# Substitutions in a nanobody against a PadR regulator

A proline in a loop of the target sat amid the nanobody's side chains, offering them a rigid, nonpolar ring to lean on. The target was a bacterial protein, the transcription regulator PadR N-terminal domain-containing protein. All structures and binding effects described here were computed, and none was measured in an experiment.

Target sequence: MKKPAAPLTPAVFHILLALADGPLHGYAIMQAVEESAGPTPPMGPGTIYGSLQRMEEAGLVKELPAPGDDRRRTFALQPAGRRALAGEAERLARLTALVRSKRLVPDEA

Starting nanobody (VHH): EVQLVESGGGLVQAGESLRLSCAASGSLGNILGMGWYRQPPGKQREGVAAIYLDDKTNYAESVKGRFAISKANAKNTVYLQMNSLRPEDTAVYYCKVVDDRGDYWGQGTQVTVSS

In silico complex, binder last:
């Protein structure tokens, strides 16, 4: 039985998810995270770029070359990032199954 | 160790073309992206063009339509075709390669465009 990995933060999870289909620049990452994370809480540019920096230091993503001075920093998913996303997906599947096995609405009196 | 060797620079007249090459060798991992930067005289280094693993490309506005980046994966080589050159394209051009382990820079090649 594998040891459970620590949960990903919402920012890390949604950034990894956004990058799963290929490299994106920061604005596109913010758009994808907004779509997948839903309406609240929103993650602003500072949270996204702060998370990207920590994720690069952890080897989950990598910054790529980008032209111009318009701050279109571009990032790609690394193999460790893909594995982290897959591990979180398995954890969420297990938790969902557990929740479904419980009766969340009491039986009628 | 990773080594990048640029070639193809030189002196040309405005309106002419040059093709730059950058060959990467050594202990490369999986290349994620490659690009060209330039440093004009007295100015900061600026990005010119990039090509990524999925073959998407990006260009600085000042070179769109004139420059074309391409790669030959079997040779770990990135190219920059520079057409319709202008004096303001005069700069030292550097290649950059990013793999899953690190960032690598070439030594630079001088491009001078005279009017």
């Amino acid at each position: 039985m594998k040891k459970p990995a620590a949960p990903l933060t919402p920012a890390v999870f949604h950034i990894l998810l956004a990058l799963a289909d290929g490299p994106l620049h920061g604005y596109a990452i913010m758009q994808a995270v907004e779509e997948s994370a839903g309406p609240t809480p929103p993650m602003g540019p500072g949270t996204i770029y702060g998370s990207l920096q920590r994720m690069e230091e952890a080897g989950l993503v990598k910054e790529l070359p980008a032209p111009g001075d318009d701050r279109r920093r571009t990032f790609a998913l690394q193999p460790a990032g893909r594995r982290a996303l897959a591990g979180e997906a398995e954890r969420l599947a297990r938790l969902t199954a557990l929740v479904r096995s419980k009766r969340l609405v009491p039986d009628e009196a | 160790e990773v080594q990048l060797v640029e070639s193809g620079g030189g002196l040309v007249q405005a309106g002419e073309s040059l093709r730059l090459s950058c060959a990467a060798s050594g202990s490369l991992g999986n290349i994620l992206g490659m690009g060209w930067y330039r440093q004009p005289p007295g100015k900061q280094r600026e990005g010119v063009a990039a090509i990524y693993l999925d073959d998407k490309t990006n260009y600085a506005e000042s070179v769109k339509g004139r420059f074309a980046i391409s790669k030959a994966n079997a040779k770990n080589t990135v190219y920059l075709q520079m057409n319709s050159l202008r004096p303001e394209d005069t700069a030292v051009y550097y290649c950059k390669v990013v793999d899953d382990r690190g960032d690598y820079w070439g030594q630079g090649t001088q491009v001078t465009v005279s009017s």

Numbering runs sequentially along each chain and follows no antibody scheme. That proline, P65, met the binder's Y37, A50, K96 and V98. Nearby, the target's K62 and L64 lay against the binder's L32 and V98. Substitutions always refer to the binder, whose variable loops are CDR1, CDR2 and CDR3.

## Y52H/Y59D/G102Y

Y52H/Y59D/G102Y is worth a look, because it weakened predicted binding relative to the starting design. In CDR2, histidine 52 kept tyrosine's contacts with target L64 and T74 and its hydrogen bond to the P65 backbone. Binder positions 59 and 102 still only grazed the target, while A50 gained contact with target A66. These contacts did not explain the loss.

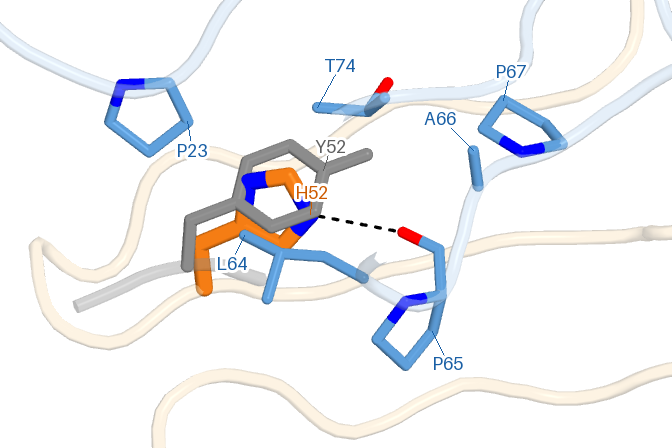
Y52H near target P23, L64, P65 and T74, with the old side chain gray, the new one orange and target residues blue. In every panel, a dashed line is a polar contact in that particular model; the text counts only contacts that most of the models share.

## L32R/N58D

Applied to the starting binder, L32R/N58D was predicted to be roughly neutral, and was not kept. In CDR1, arginine 32 traded leucine's packing against target K62 and L64 for hydrogen bonds to Q78 and the L77 backbone. In CDR2, aspartate 58 stayed against target P67 and added a salt bridge to R72. The two effects may have been small or may have cancelled.

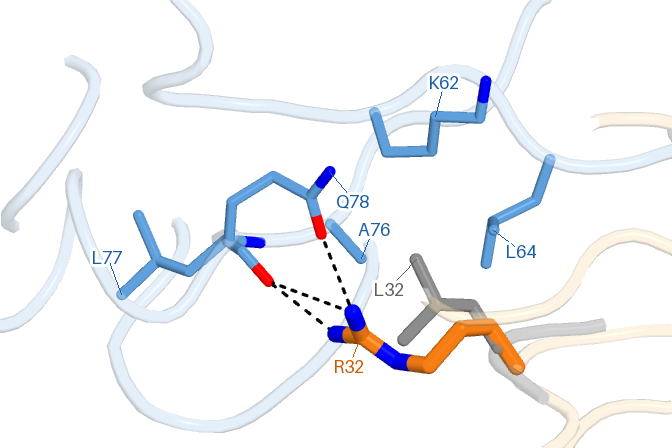
L32R beside target K62, L64, L77 and Q78.

## N30D/D54N/N58D

The N30D/D54N/N58D mutant looked like an improvement in the predictions and became the best design so far. Binder D58 again paired with target R72, this time with L32 in place. Binder residue 30 made no lasting contact, N54 brushed target G22 and P23, and Y52 gained packing against P23. The charge pair and the extra packing may both have helped, but no single substitution could be credited.

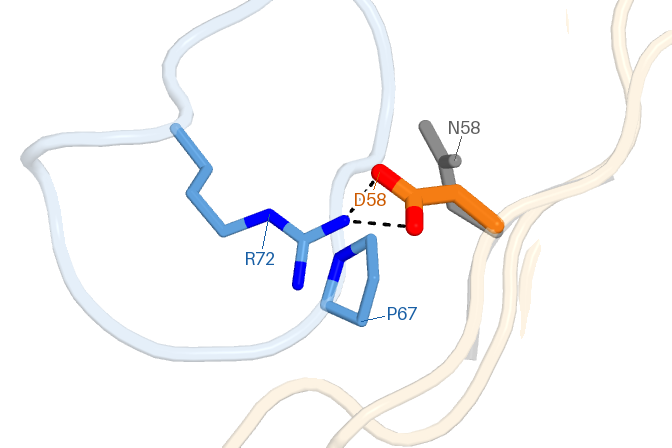
N58D with target P67 and R72.

## L32G/G33D/G35A

L32G/G33D/G35A greatly impaired predicted binding compared with the best design so far. No reliable bound arrangement emerged. Beforehand, binder L32 had rested on target K62 and L64, and both CDR1 glycines had skimmed P65. Removing the leucine while adding side chains so near the proline plausibly spoiled the fit.

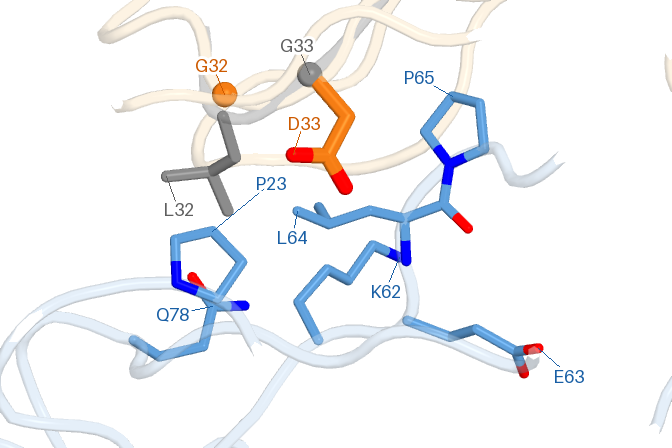
L32G and G33D laid onto the earlier design's pose, near target K62, L64 and P65.

## L32F/D58I

Applied to this binder, L32F/D58I was predicted to be strongly detrimental. The mutant could not be placed on the target with confidence. Phenylalanine may have been too bulky for leucine's spot on target K62 and L64, and isoleucine could not reproduce aspartate's salt bridge to target R72.

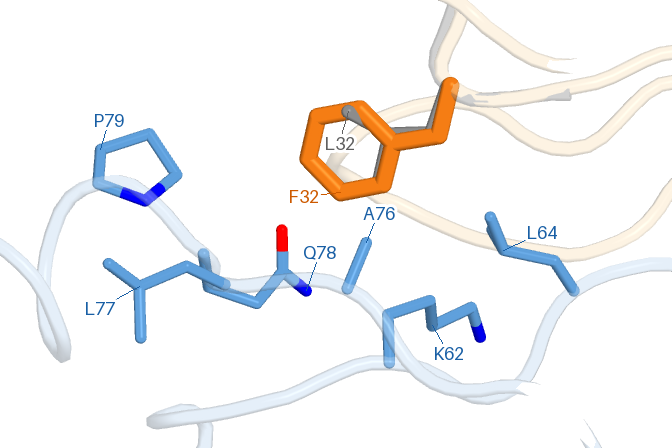
L32F superimposed on the earlier design's pose, beside target K62, L64 and Q78.

## G35L/Y52L

Honestly, the modelled G35L/Y52L mutant looked like a large step backward. Its position on the target was uncertain. The ring of binder Y52 had touched target P23, L64 and T74, and the residue had hydrogen-bonded to the P65 backbone. A leucine side chain offers neither a flat ring nor a polar group, and leucine at 35 may also have crowded the target's P65.

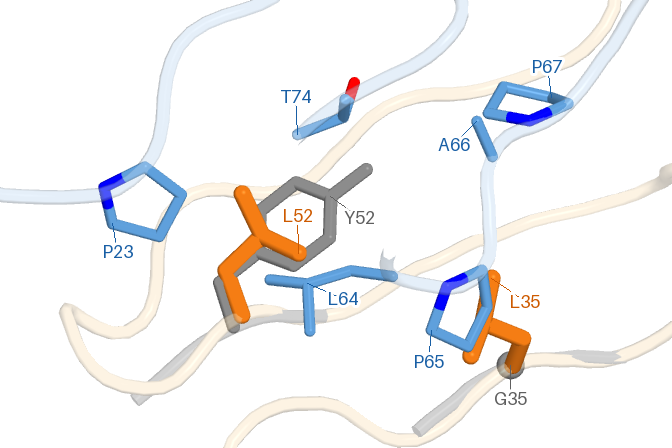
Y52L and G35L laid onto the earlier design's pose, with target P23, L64, P65 and T74.

## L53Y

L53Y deserves a look, because it improved predicted binding, and it was carried forward. The leucine in CDR2 had made no steady contact, whereas tyrosine settled against P23 in a target loop. Aromatic rings often pack well on proline rings, a likely reason for the gain from this lone substitution.

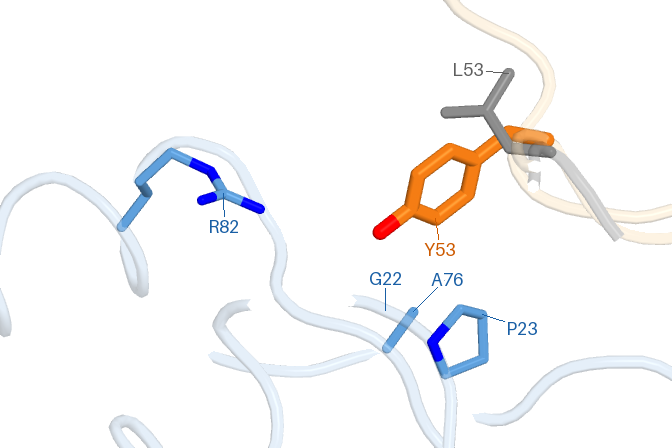
L53Y with target G22, P23, A76 and R82.

## V98I

Applied to the design now carrying Y53, V98I was predicted to be highly detrimental. Valine in CDR3 had nestled among target K62, L64 and P65, and with isoleucine no convincing complex emerged. Isoleucine is just one carbon larger and similarly hydrophobic, which suggested that there was little room to spare.

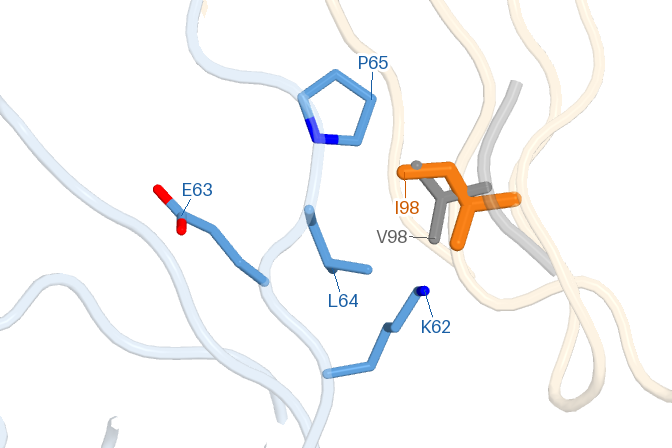
V98I with target K62, E63, L64 and P65.

## D103S

The D103S mutant looked like a wash in the predictions and was not retained. Aspartate in CDR3 had formed a salt bridge with target K62, while serine made no persistent contact. The bridge apparently contributed little, as can happen when water solvates the separated charges about as favorably.

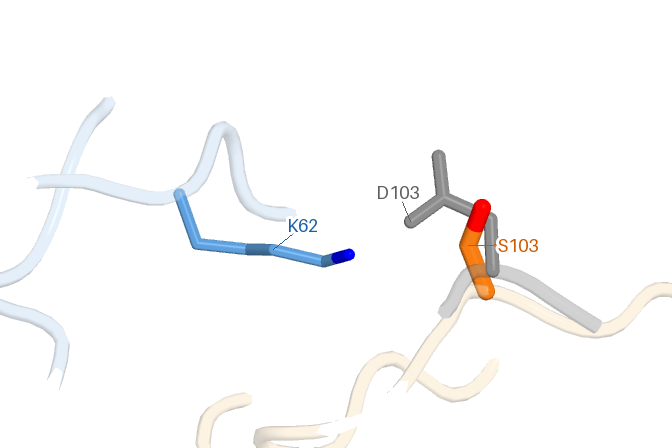
D103S beside target K62.

## D58E/D99K/D103P

D58E/D99K/D103P impaired computed binding. Binder residue 58 touched target P67 before and after, its earlier bridge to R72 being already absent from the best design so far. Proline 103 gave up the salt bridge to target K62, although the backbone of binder G102 gained a hydrogen bond to that lysine. Since D103S had been tolerated, other causes seemed likelier: proline's stiffness, the longer glutamate, or the positive binder K99 brushing target K62.

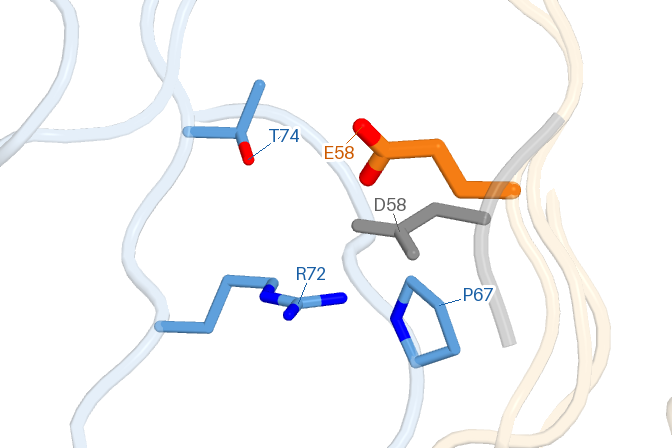
D58E with target P67, R72 and T74.

## G35Q/Y59H/V98R

In this binder, G35Q/Y59H/V98R was predicted to be severely detrimental. No dependable pose was found. Binder G35 and Y59 had only lightly touched target P65 and P67, respectively. Arginine 98 put a long, positive side chain where valine had fitted against target K62, L64 and P65. Crowding there would agree with V98I, though the other substitutions could have contributed.

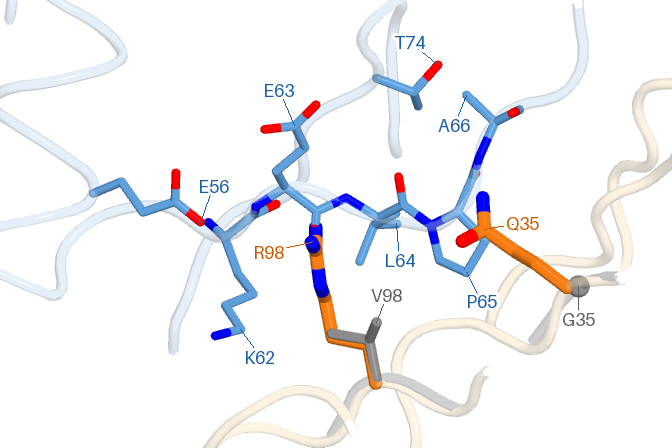
V98R and G35Q overlaid on the earlier design's pose, near target K62, L64, P65 and A66.

## D100T/R101N

The D100T/R101N mutant looked like a gain in predicted binding and became the best design so far. In CDR3, threonine 100 preserved the backbone hydrogen bond to target Q78 and added packing on P79, in a helix. Binder residue 101 had no stable contact in either form. Threonine's methyl group plausibly suited the proline, but the two substitutions were not tested separately.

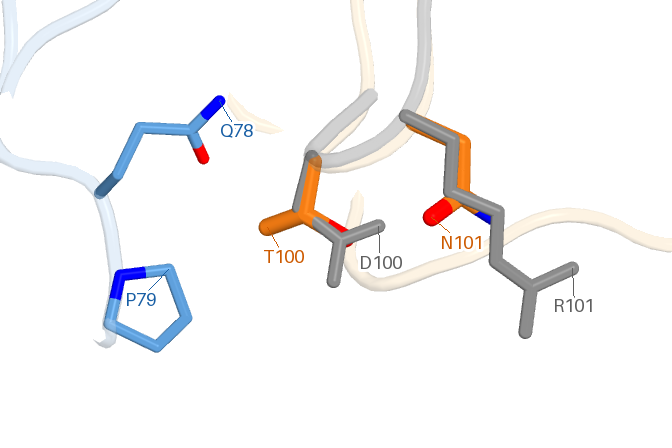
D100T and R101N with target Q78 and P79.

## A50T/D58S

A50T/D58S is worth examining, because it sharply impaired predicted binding. In CDR2, threonine 50 touched target A66 and P67 as well as P65, which alanine had already reached. Serine 58 stayed on target P67 and hydrogen-bonded to R72. The contacts did not account for the loss, a reminder that touching more residues need not mean fitting better.

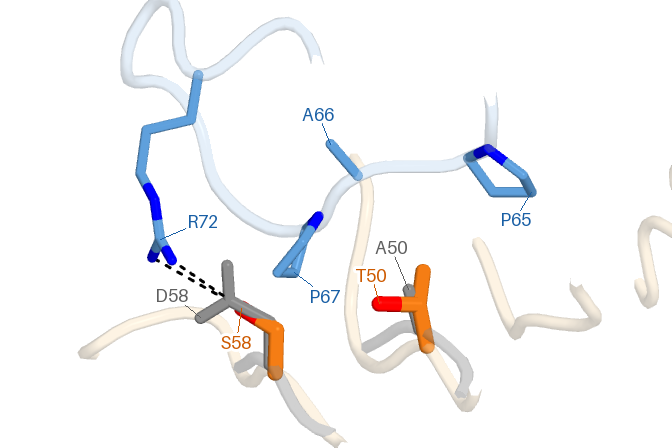
A50T and D58S with target P65, A66, P67 and R72.

## G33Y

Applied to the best design so far, G33Y was predicted to be very detrimental. Tyrosine in CDR1 packed against target P65, which glycine had only skimmed, but binder A50 lost that proline and met P67 instead. Framework hydrogen bonds also vanished, from Y37 to the target's A66 backbone and between the backbones of G47 and target G68. The large ring probably pushed the target loop out of its seat.

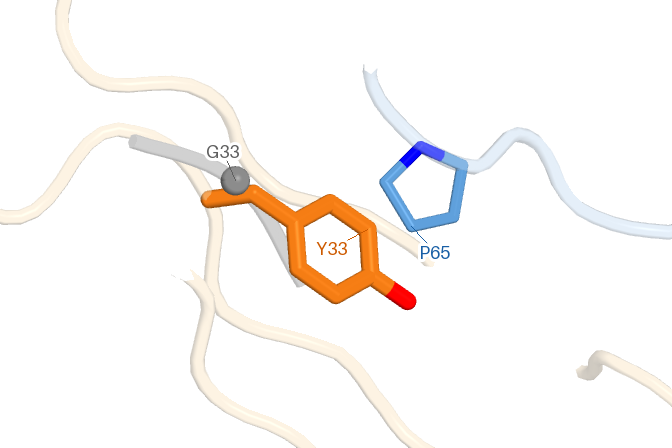
G33Y beside target P65.

## Y59A

Honestly, the Y59A mutant looked like a wash when modelled, and it was not kept. Tyrosine and alanine alike only grazed target P67, so this CDR2 ring seemed to do little at the interface.

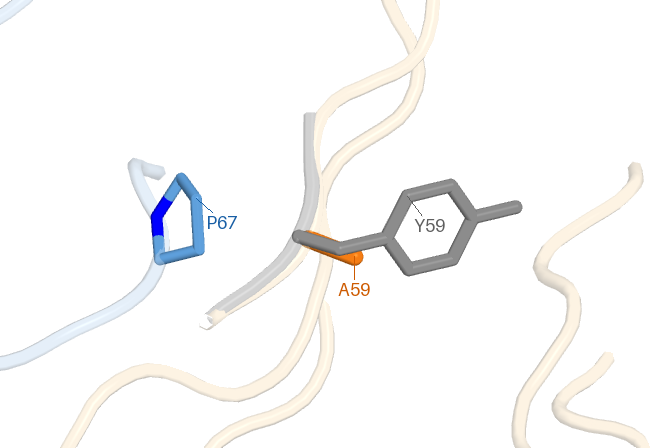
Y59A beside target P67.

## L32S

L32S merits a look, because it weakened predicted binding. Leucine had lain against target K62 and L64, whereas serine scarcely reached L64. Length probably mattered here: arginine, tolerated alongside N58D, had been long enough to find other partners, while serine found no replacement for the lost packing.

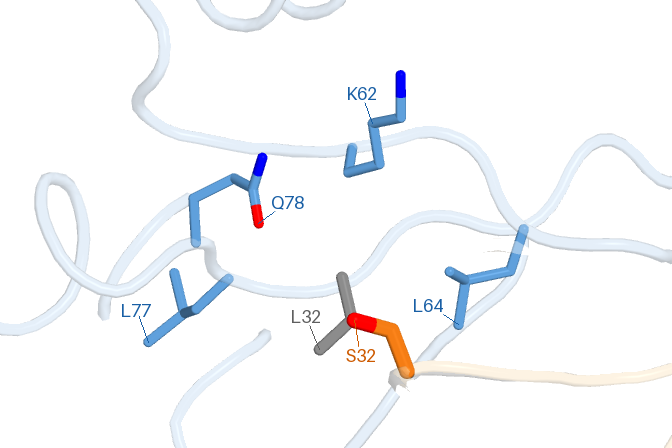
L32S with target K62, L64, L77 and Q78.

## The best design and what the target wants

The best design overall carried N30D/L53Y/D54N/N58D/D100T/R101N and was predicted to bind far better than the start. In its confidently modelled interface, binder Y53 also hydrogen-bonded to target R82.

Final sequence: EVQLVESGGGLVQAGESLRLSCAASGSLGDILGMGWYRQPPGKQREGVAAIYYNDKTDYAESVKGRFAISKANAKNTVYLQMNSLRPEDTAVYYCKVVDTNGDYWGQGTQVTVSS

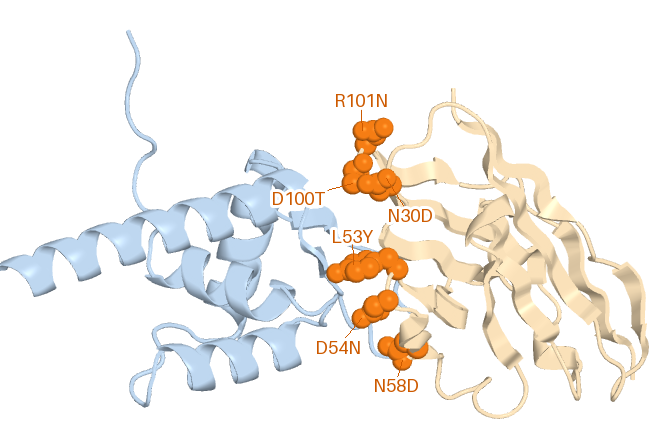
The whole final complex, with the target pale blue, the binder pale orange and side chains that differ from the start as orange spheres.

The predictions favored a close fit around the target's stretch from K62 to G68. Binder Y37, A50, K96 and V98 surrounded P65, with L32 against K62 and L64. Binder Y37, G47 and Y52 held that stretch's backbone through hydrogen bonds. Other target prolines offered further packing: tyrosine at binder position 53 suited P23, while threonine at 100 met P79 and aspartate at 58 met P67, though these last two were favored only in combinations. The binder's Y59 ring and D103 salt bridge appeared dispensable.

The predictions argued against a bulky residue at binder position 33, even a slightly larger one at 98, and a short polar one at 32. Changes at binder G35, A50 and Y52 also fared poorly, although always in company. Overall, they favored keeping the small residues beside the target's P65 small and adding contacts around the edge of the site.